The binder covers a patch of a bacterial peptidylprolyl isomerase where strands and a short stretch of helix present mostly nonpolar side chains, bordered by loops that carry polar and charged ones. None of the binders here has been made or tested; all structures and outcomes are computed.

Target sequence: MSQVRASHILLMYKGSMRSTATRSKDEALQQITDLKSQIDSGADFADLARKHSDCPSSRSGGDLGSFGKGQMVKPFEDATYSMEVGHTSGIVETDFGYHLIQRTG

Starting binder, a 63-residue miniprotein: GMSFEEFKREMERLIKEKKYEEADKLFEKFIKENPDNPISYYMFFAPKLPKEVANRMMEKYFQ

Predicted complex (target, then binder):
């Protein structure tokens, strides 16, 4: 099965998996929604990832590399496989928090 | 090297058997042999691990 490549922005919230974040779930949703609006208005995804993402991949502009089916948490995998390369998802929730996902390959 | 399917099967077995030290060692070996996307492998397995174990792995491998 063919692989895809993705970058993401992750906002964790108090109580999400592995979170040290102090923001509430409602605050995280508001903030990831604002980031989506900025991307839709032409802001650079990787720059926003470096600035805002709670994932260590923020240092690489959100790049997670490639993965195949069965190799990623399901909501994230489904969103990535459903997009064309270059597109950014709507808001995706996983146990880690809220994501924006850009398919890059 | 070990394929992802072999890795997944062994990790799931070790986690089911609560052999978390062995799971950590297997994870470390796999990401050394497959360095391109270790964060995605972590994201896949972290929900299946106790919080303490997953936290230690994050700190150990992704500082």
């Amino acid at each position: 099965m063919s692989q895809v490549r993705a970058s993401h922005i992750l906002l964790m919230y108090k109580g999400s998996m592995r979170s040290t974040a102090t923001r509430s779930k409602d605050e995280a949703l508001q903030q990831i929604t604002d980031l989506k609006s900025q991307i839709d208005s032409g802001a650079d995804f990787a720059d926003l990832a470096r600035k805002h993402s709670d994932c260590p991949s923020s240092r690489s502009g959100g790049d997670l590399g490639s993965f195949g089916k069965g190799q990623m948490v399901k909501p994230f995998e489904d969103a990535t496989y459903s997009m064309e390369v270059g597109h950014t998802s709507g808001i995706v929730e996983t146990d880690f928090g809220y994501h924006l996902i850009q398919r890059t390959g | 090297g070990m394929s992802f399917e072999e890795f997944k099967r062994e990790m799931e077995r070790l986690i089911k058997e609560k052999k978390y030290e062995e799971a950590d060692k297997l994870f470390e070996k796999f990401i050394k042999e497959n360095p391109d996307n270790p964060i995605s492998y972590y994201m896949f397995f972290a929900p299946k691990l106790p919080k303490e174990v997953a936290n230690r792995m994050m700190e150990k491998y992704f500082q």

The binder's third helix supplies much of the starting interface, with M43 lying among target H8, L64, M72, F76 and F96. Its first helix reaches target Q71, and its fourth reaches target R18 and P56. Each mutant is built from the current lead, the best design so far, and compared with it. All mutations are in the binder.

## Mutant 1: position 39

Is I39M predicted to enhance affinity, reduce it or leave it unchanged? To enhance it.

From the third helix, isoleucine rests against target P56, S57 and L64. Methionine keeps P56 and L64 but trades S57 for C55, so a longer, unbranched side chain may fit this nonpolar spot better. Binder Y42 and N55 also gain hydrogen bonds to target R18, and binder N37 meets target G65. I39M is carried forward.

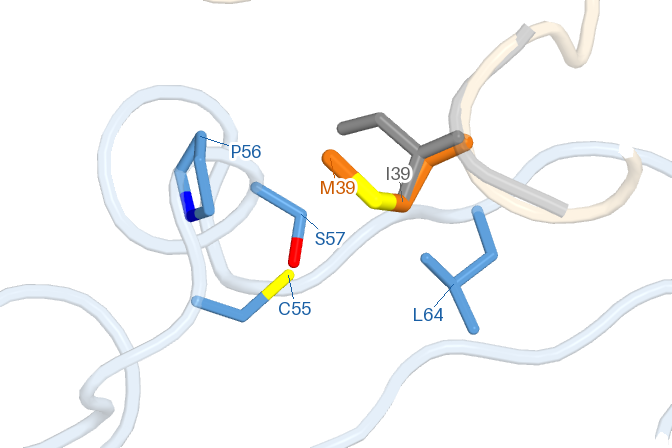
I39M beside target C55, P56, S57 and L64, with the old side chain gray, the new one orange and target residues blue. Throughout, dashed lines are the polar contacts of just the one model drawn; the text follows the consensus of the predictions, so the two can differ.

## Mutant 2: positions 4 and 43

Could F4I with M43Q weaken the interaction? Yes, it is predicted to weaken it greatly.

The mutant has no reliable placement on the target. In the current lead, F4 on the first helix touches target Q71, while M43 fills the largely nonpolar pocket. Burying glutamine's polar amide there is probably costly, though F4I may contribute. Neither is kept.

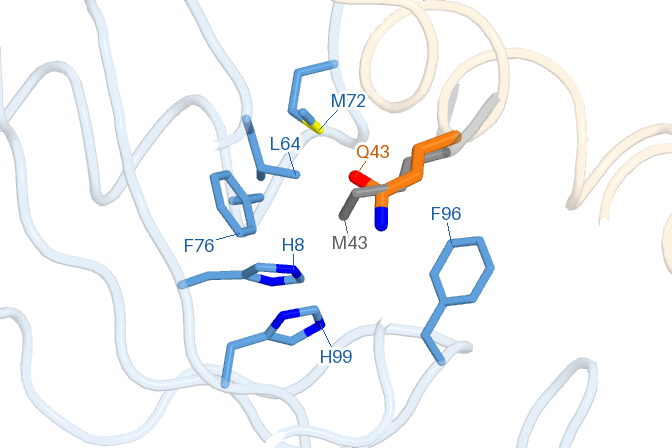
M43Q, laid onto the earlier design's pose, among target H8, L64, M72, F76, F96 and H99.

## Mutant 3: positions 43 and 62

Would M43Q with F62I bind better or worse than the current lead? Far worse, by prediction.

Again the pose is uncertain. Binder F62, in the terminal loop, ordinarily lies against target P56 and makes a backbone hydrogen bond to target R59. M43Q is common to this mutant and the last, which points toward the pocket without isolating it. The current lead stands.

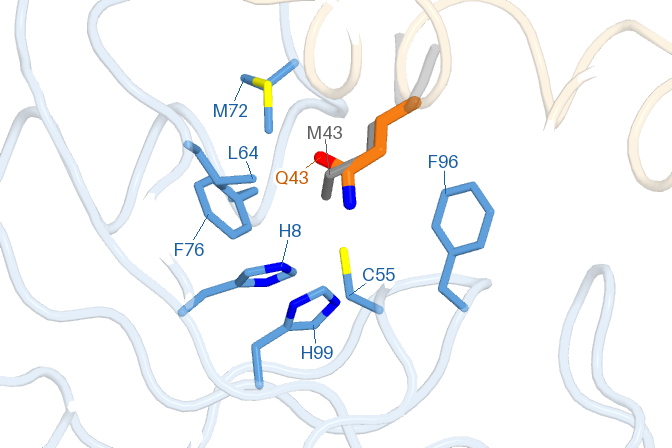
M43Q among target H8, C55, L64, M72, F76, F96 and H99.

## Mutant 4: positions 40 and 44

Is the mutant with S40D and F44L a stronger or weaker binder? It is modelled as much weaker.

No dependable pose emerges. Both positions are on the third helix, where S40 grazes target L64, S66, F67, Q71 and M72, and F44 covers target Q71 and M72. Aspartate may be unwelcome because it brings charge to a sheltered, uncharged surface, but this pair cannot separate that from losing the ring. Both are dropped.

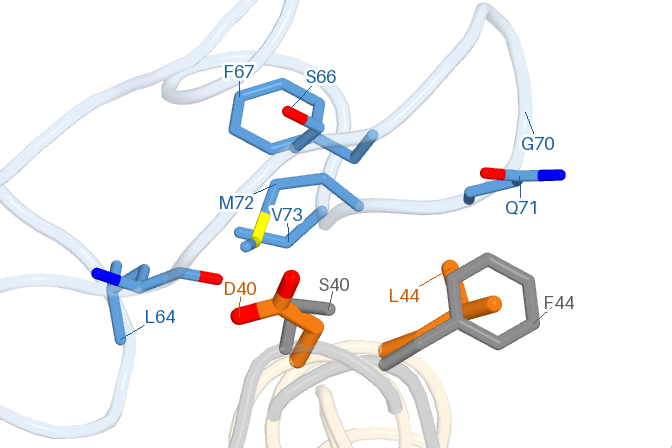
S40D and F44L near target L64, S66, F67, Q71 and M72.

## Mutant 5: positions 41 and 44

What does Y41F with F44L do to the strength of the complex? The calculation says it strengthens it.

Binder Y41 has no lasting contact, and phenylalanine only brushes target Q71. Leucine at 44 keeps target Q71 but loses M72. Binder F4 gains target G70, while binder K8 loses its hydrogen bond to that glycine's backbone and M43 loses target L64. These shifts do not clearly explain the gain, but the result casts suspicion on S40D in mutant 4. Both mutations join the current lead.

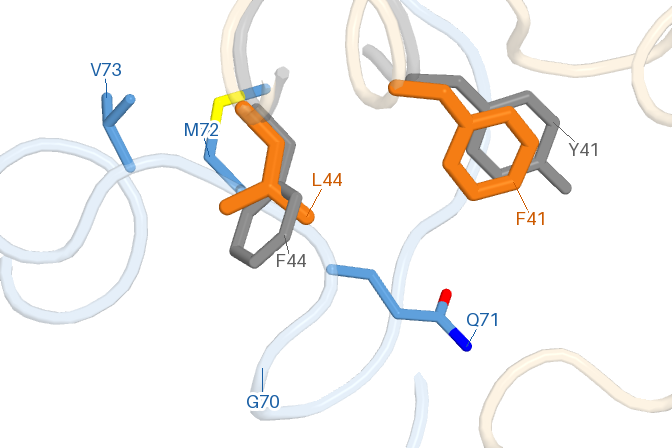
Y41F and F44L beside target G70, Q71, M72 and V73.

## Mutant 6: positions 4 and 58

Does F4Q with M58D count as affinity-enhancing, affinity-reducing or neutral? Strongly affinity-reducing, as computed.

The binder cannot be placed with confidence. F4 had covered target G70 and Q71, and M58, on the fourth helix, target R18 and P56. Polar replacements plausibly undo nonpolar packing at both edges, with the share of each unknown. Neither is retained.

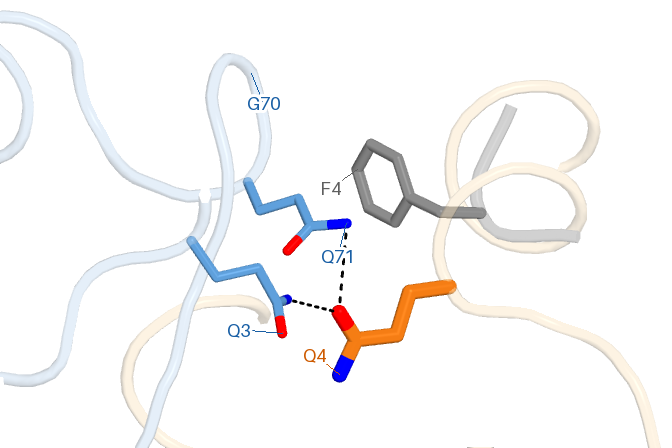
F4Q near target Q3, G70 and Q71.

## Mutant 7: position 47

Could P47I loosen the complex? Yes, a large loss is predicted.

Proline, in the third helix, sits against target F96. Isoleucine adds target M17 and D95, and binder A54 gains target R18, but M43 leaves target H8 and F76 and picks up V73. The bulkier residue may pry M43 from its pocket, or the helix may depend on proline's shape. P47 stays.

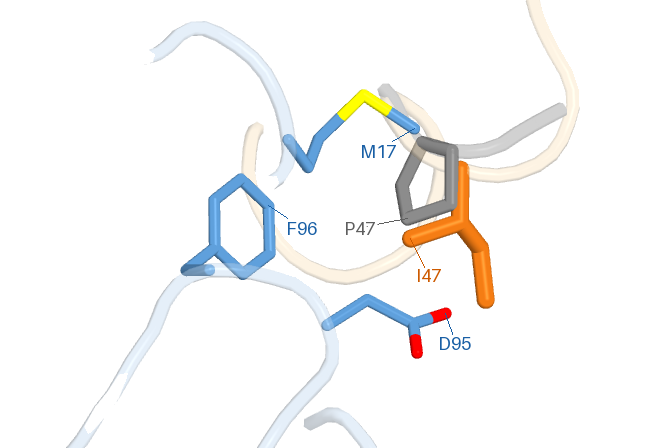
P47I beside target M17, D95 and F96.

## Mutant 8: positions 42 and 51

Should Y42W with K51D bind better or worse than the current lead? The prediction is far worse.

Y42, on the third helix, leans against target R18 and hydrogen-bonds to it. Tryptophan keeps the contact and reaches target F96, but loses the bond. Position 51, on the fourth helix, stays clear of the target with either residue. Binder S40 gains a hydrogen bond to the backbone of target Q71, yet M43 loses target H8 and F76, and F62 loses target P56, suggesting a disturbed fit. The pair is set aside.

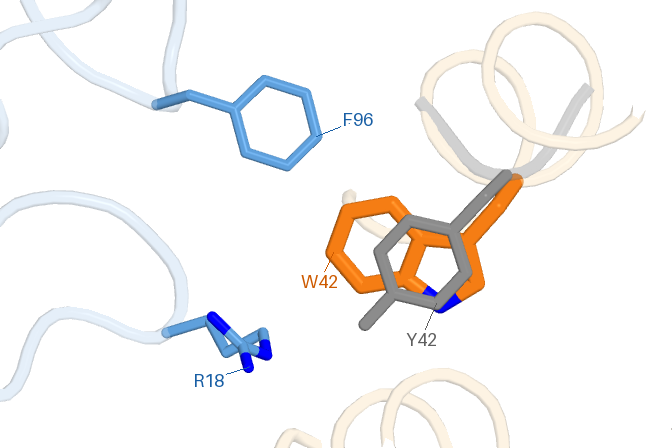
Y42W beside target R18 and F96.

## Mutant 9: positions 41 and 42

Is the mutant with F41L and Y42W stronger or weaker than the current lead? Weaker, in the modelled complex.

Leucine skims target Q71 just as phenylalanine does. Tryptophan again touches target R18 and F96 without the hydrogen bond. New contacts from binder S40 to target M72 and binder N55 to target R18 apparently do not compensate. The current lead is unchanged.

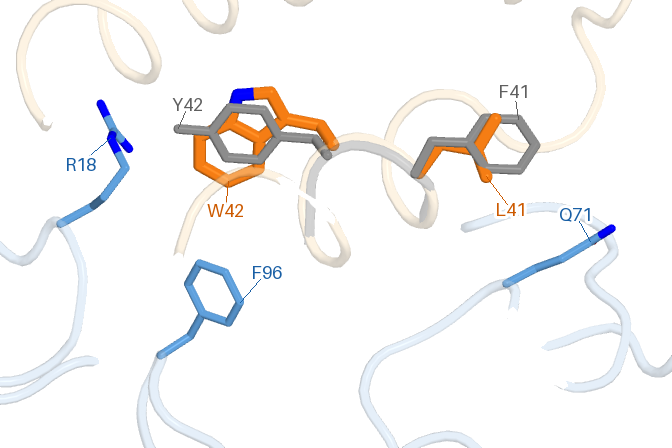
F41L and Y42W with target R18, Q71 and F96.

## Mutant 10: positions 41 and 62

How do F41Q and F62L affect the strength of the complex? They are expected to lower it.

Glutamine gives up the faint contact with target Q71. Leucine hardly reaches target P56, and the backbone hydrogen bond to target R59 disappears. Aromatic rings stack well on proline, so losing F62 is a plausible cause, though it is not isolated. Smaller gains and losses appear elsewhere. Neither mutation is kept.

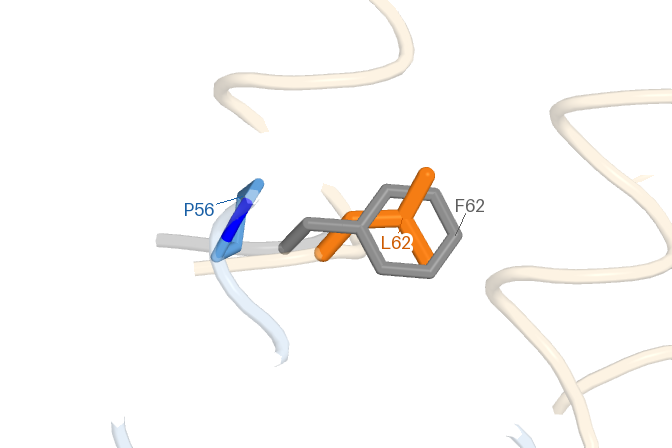
F62L beside target P56.

## Mutant 11: position 42

Does Y42W alone enhance affinity, reduce it or act neutrally? It sharply reduces predicted affinity.

Tryptophan once more gains target F96 and forfeits the hydrogen bond to R18, even as binder K8 bonds to target G70 and L44 reaches target M72. The lost hydroxyl or the larger ring may be responsible. Y42W could thus account for mutant 8 by itself; why mutant 9 suffers less is unclear from the contacts. Y42 stays.

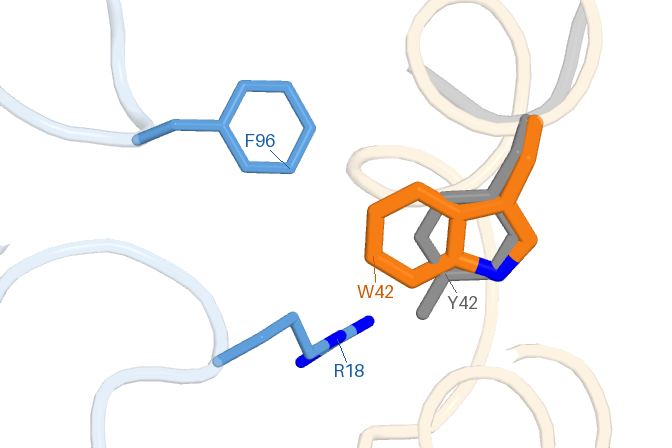
Y42W next to target R18 and F96.

## Mutant 12: positions 40 and 51

Could S40P with K51D weaken the interaction? Unlikely; the pair is predicted to strengthen it.

Serine now touches target F67, and proline adds M72, perhaps because its compact nonpolar ring suits both this surface and the start of a helix. Aspartate at 51 comes just within reach of target R18, a potentially helpful opposite charge. Binder K8 recovers its bond to target G70, L44 regains target M72, and N37 moves from target S66 to L64, giving up a hydrogen bond. Binder Y42 draws back from target R18. Neither mutation can claim sole credit, and both are carried forward.

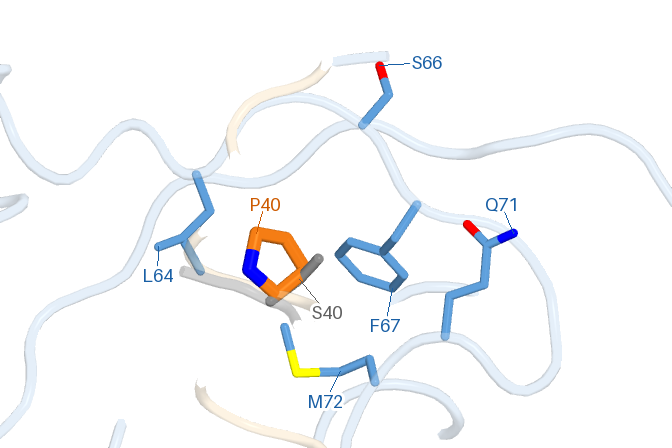
S40P among target L64, S66, F67, Q71 and M72.

## Mutant 13: positions 39 and 42

Would M39A with Y42K bind better or worse than the current lead? Much worse, according to the calculation.

There is no trustworthy pose. Alanine is probably too short to replace methionine against target C55, P56 and L64. Lysine puts a positive charge where tyrosine lightly meets target R18, also positive. Either could matter, and both are discarded.

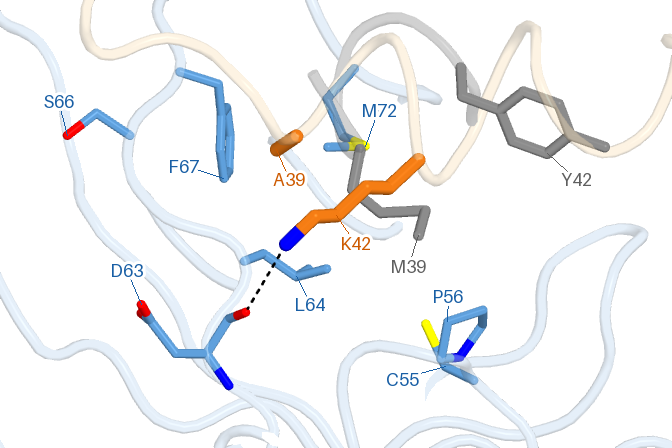
M39A and Y42K, with target C55, P56, L64, F67 and M72.

## Mutant 14: positions 44 and 54

Is the mutant with L44F and A54E a stronger or weaker binder? It is predicted to be far weaker.

Its position on the target is unresolved. L44 had touched target Q71 and M72, and A54, on the fourth helix, target R18. Glutamate might be expected to attract arginine, but may lack room. Phenylalanine is accommodated at 44 in earlier designs, although its surroundings have since changed. The current lead holds.

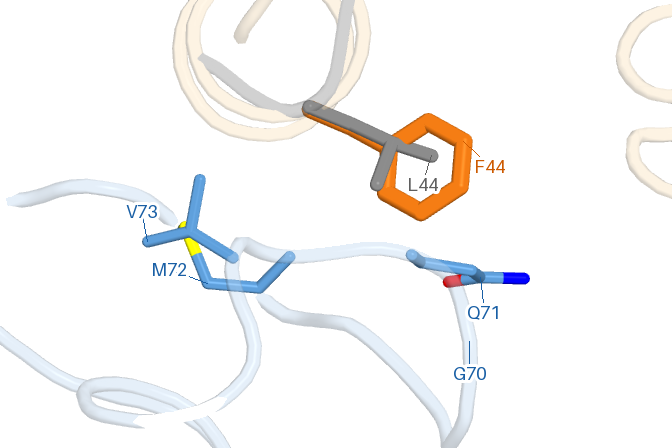
L44F beside target G70, Q71, M72 and V73.

## Mutant 15: positions 40 and 47

What does P40L with P47D do to the complex? It weakens it greatly in the prediction.

Leucine preserves the contacts with target F67 and M72. Aspartate at 47 keeps target M17 but loses F96 and sits near target D95, where like charges probably repel. Binder K8 and F41 also lose target G70 and Q71 respectively, while N37 swings back to target S66. P47D is the likelier cause, though unproven. Both prolines remain.

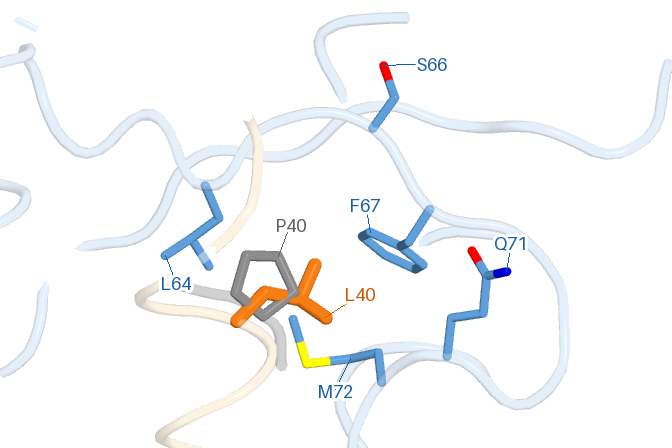
P40L among target L64, S66, F67, Q71 and M72.

## Mutant 16: positions 47 and 54

Is P47F with A54I affinity-enhancing, affinity-reducing or neutral? The computed effect is a steep reduction.

No convincing pose is found. Both mutations enlarge small residues lying close to the target, P47 against target M17 and F96, and A54 against target R18. Crowding would fit the other results at these positions. Neither is adopted.

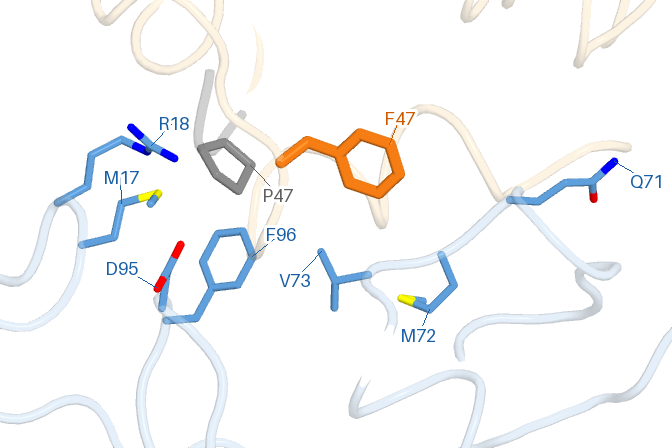
P47F, laid onto the earlier design's pose, near target M17, R18, D95 and F96.

## Mutant 17: positions 8 and 44

Could K8F with L44M weaken binding? Yes, and by a wide predicted margin.

On the first helix, K8 hydrogen-bonds to the backbone of target G70; phenylalanine cannot, and only grazes it. Methionine at 44 adds G70 to target Q71 and M72. Binder N37 gains a bond to the backbone of target D63 and Y42 meets target F96, but M43 loses target H8. The lost lysine bond or a shifted pocket may explain the drop. Both mutations are dropped.

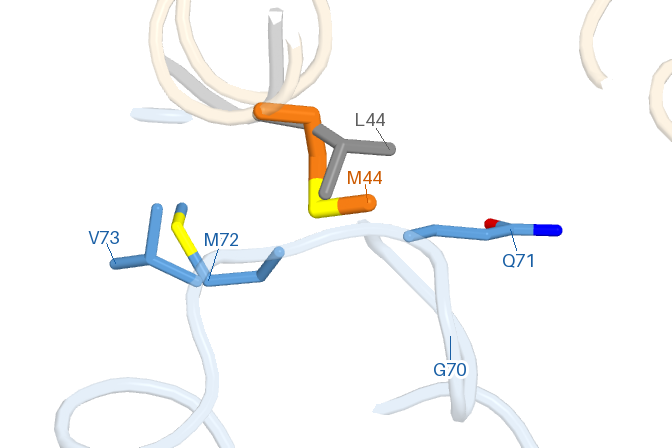
L44M beside target G70, Q71, M72 and V73.

## What the target wants

The best design is mutant 12, carrying I39M, S40P, Y41F, F44L and K51D. It has a confidently modelled interface and is predicted to bind far better than the starting binder.

Final sequence: GMSFEEFKREMERLIKEKKYEEADKLFEKFIKENPDNPMPFYMLFAPKLPDEVANRMMEKYFQ

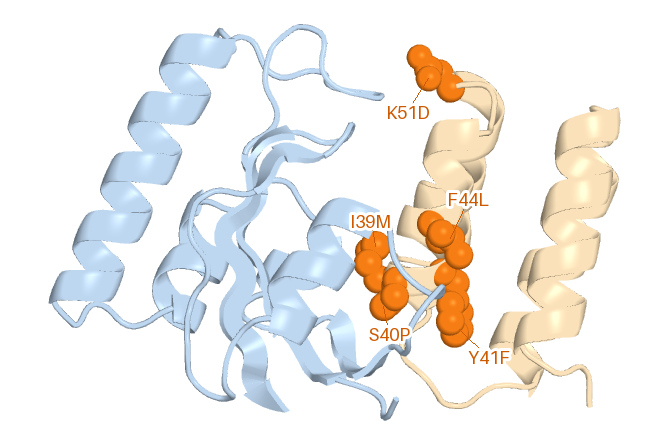
The final complex, with the target pale blue, the binder pale orange and side chains that differ from the start as orange spheres.

The predictions favor a nonpolar face on the binder's third helix. M43 occupies the pocket of target H8, L64, M72, F76 and F96, and flexible M39 spans target C55, P56 and L64. Proline suits position 40, against target F67 and M72, and position 47, against target M17 and F96. F41 and L44, favored as a pair, sit by target Q71.

At the edges, the favored binder keeps F4 and hydrogen-bonding K8 at target G70, M58 and aromatic F62 at target P56, and Y42 and small A54 near target R18, with D51 close by. Most of these preferences rest on paired mutations and are tentative.

The clearest things to avoid in the binder are tryptophan at 42 and isoleucine at 47, each unfavorable alone. The predictions also argue against a polar residue at 43, negative charge at 40, 47 or 58, a short side chain at 39, and added bulk at 47 or 54. Extra contacts at the rim appear to be a poor trade when M43 slips from its pocket.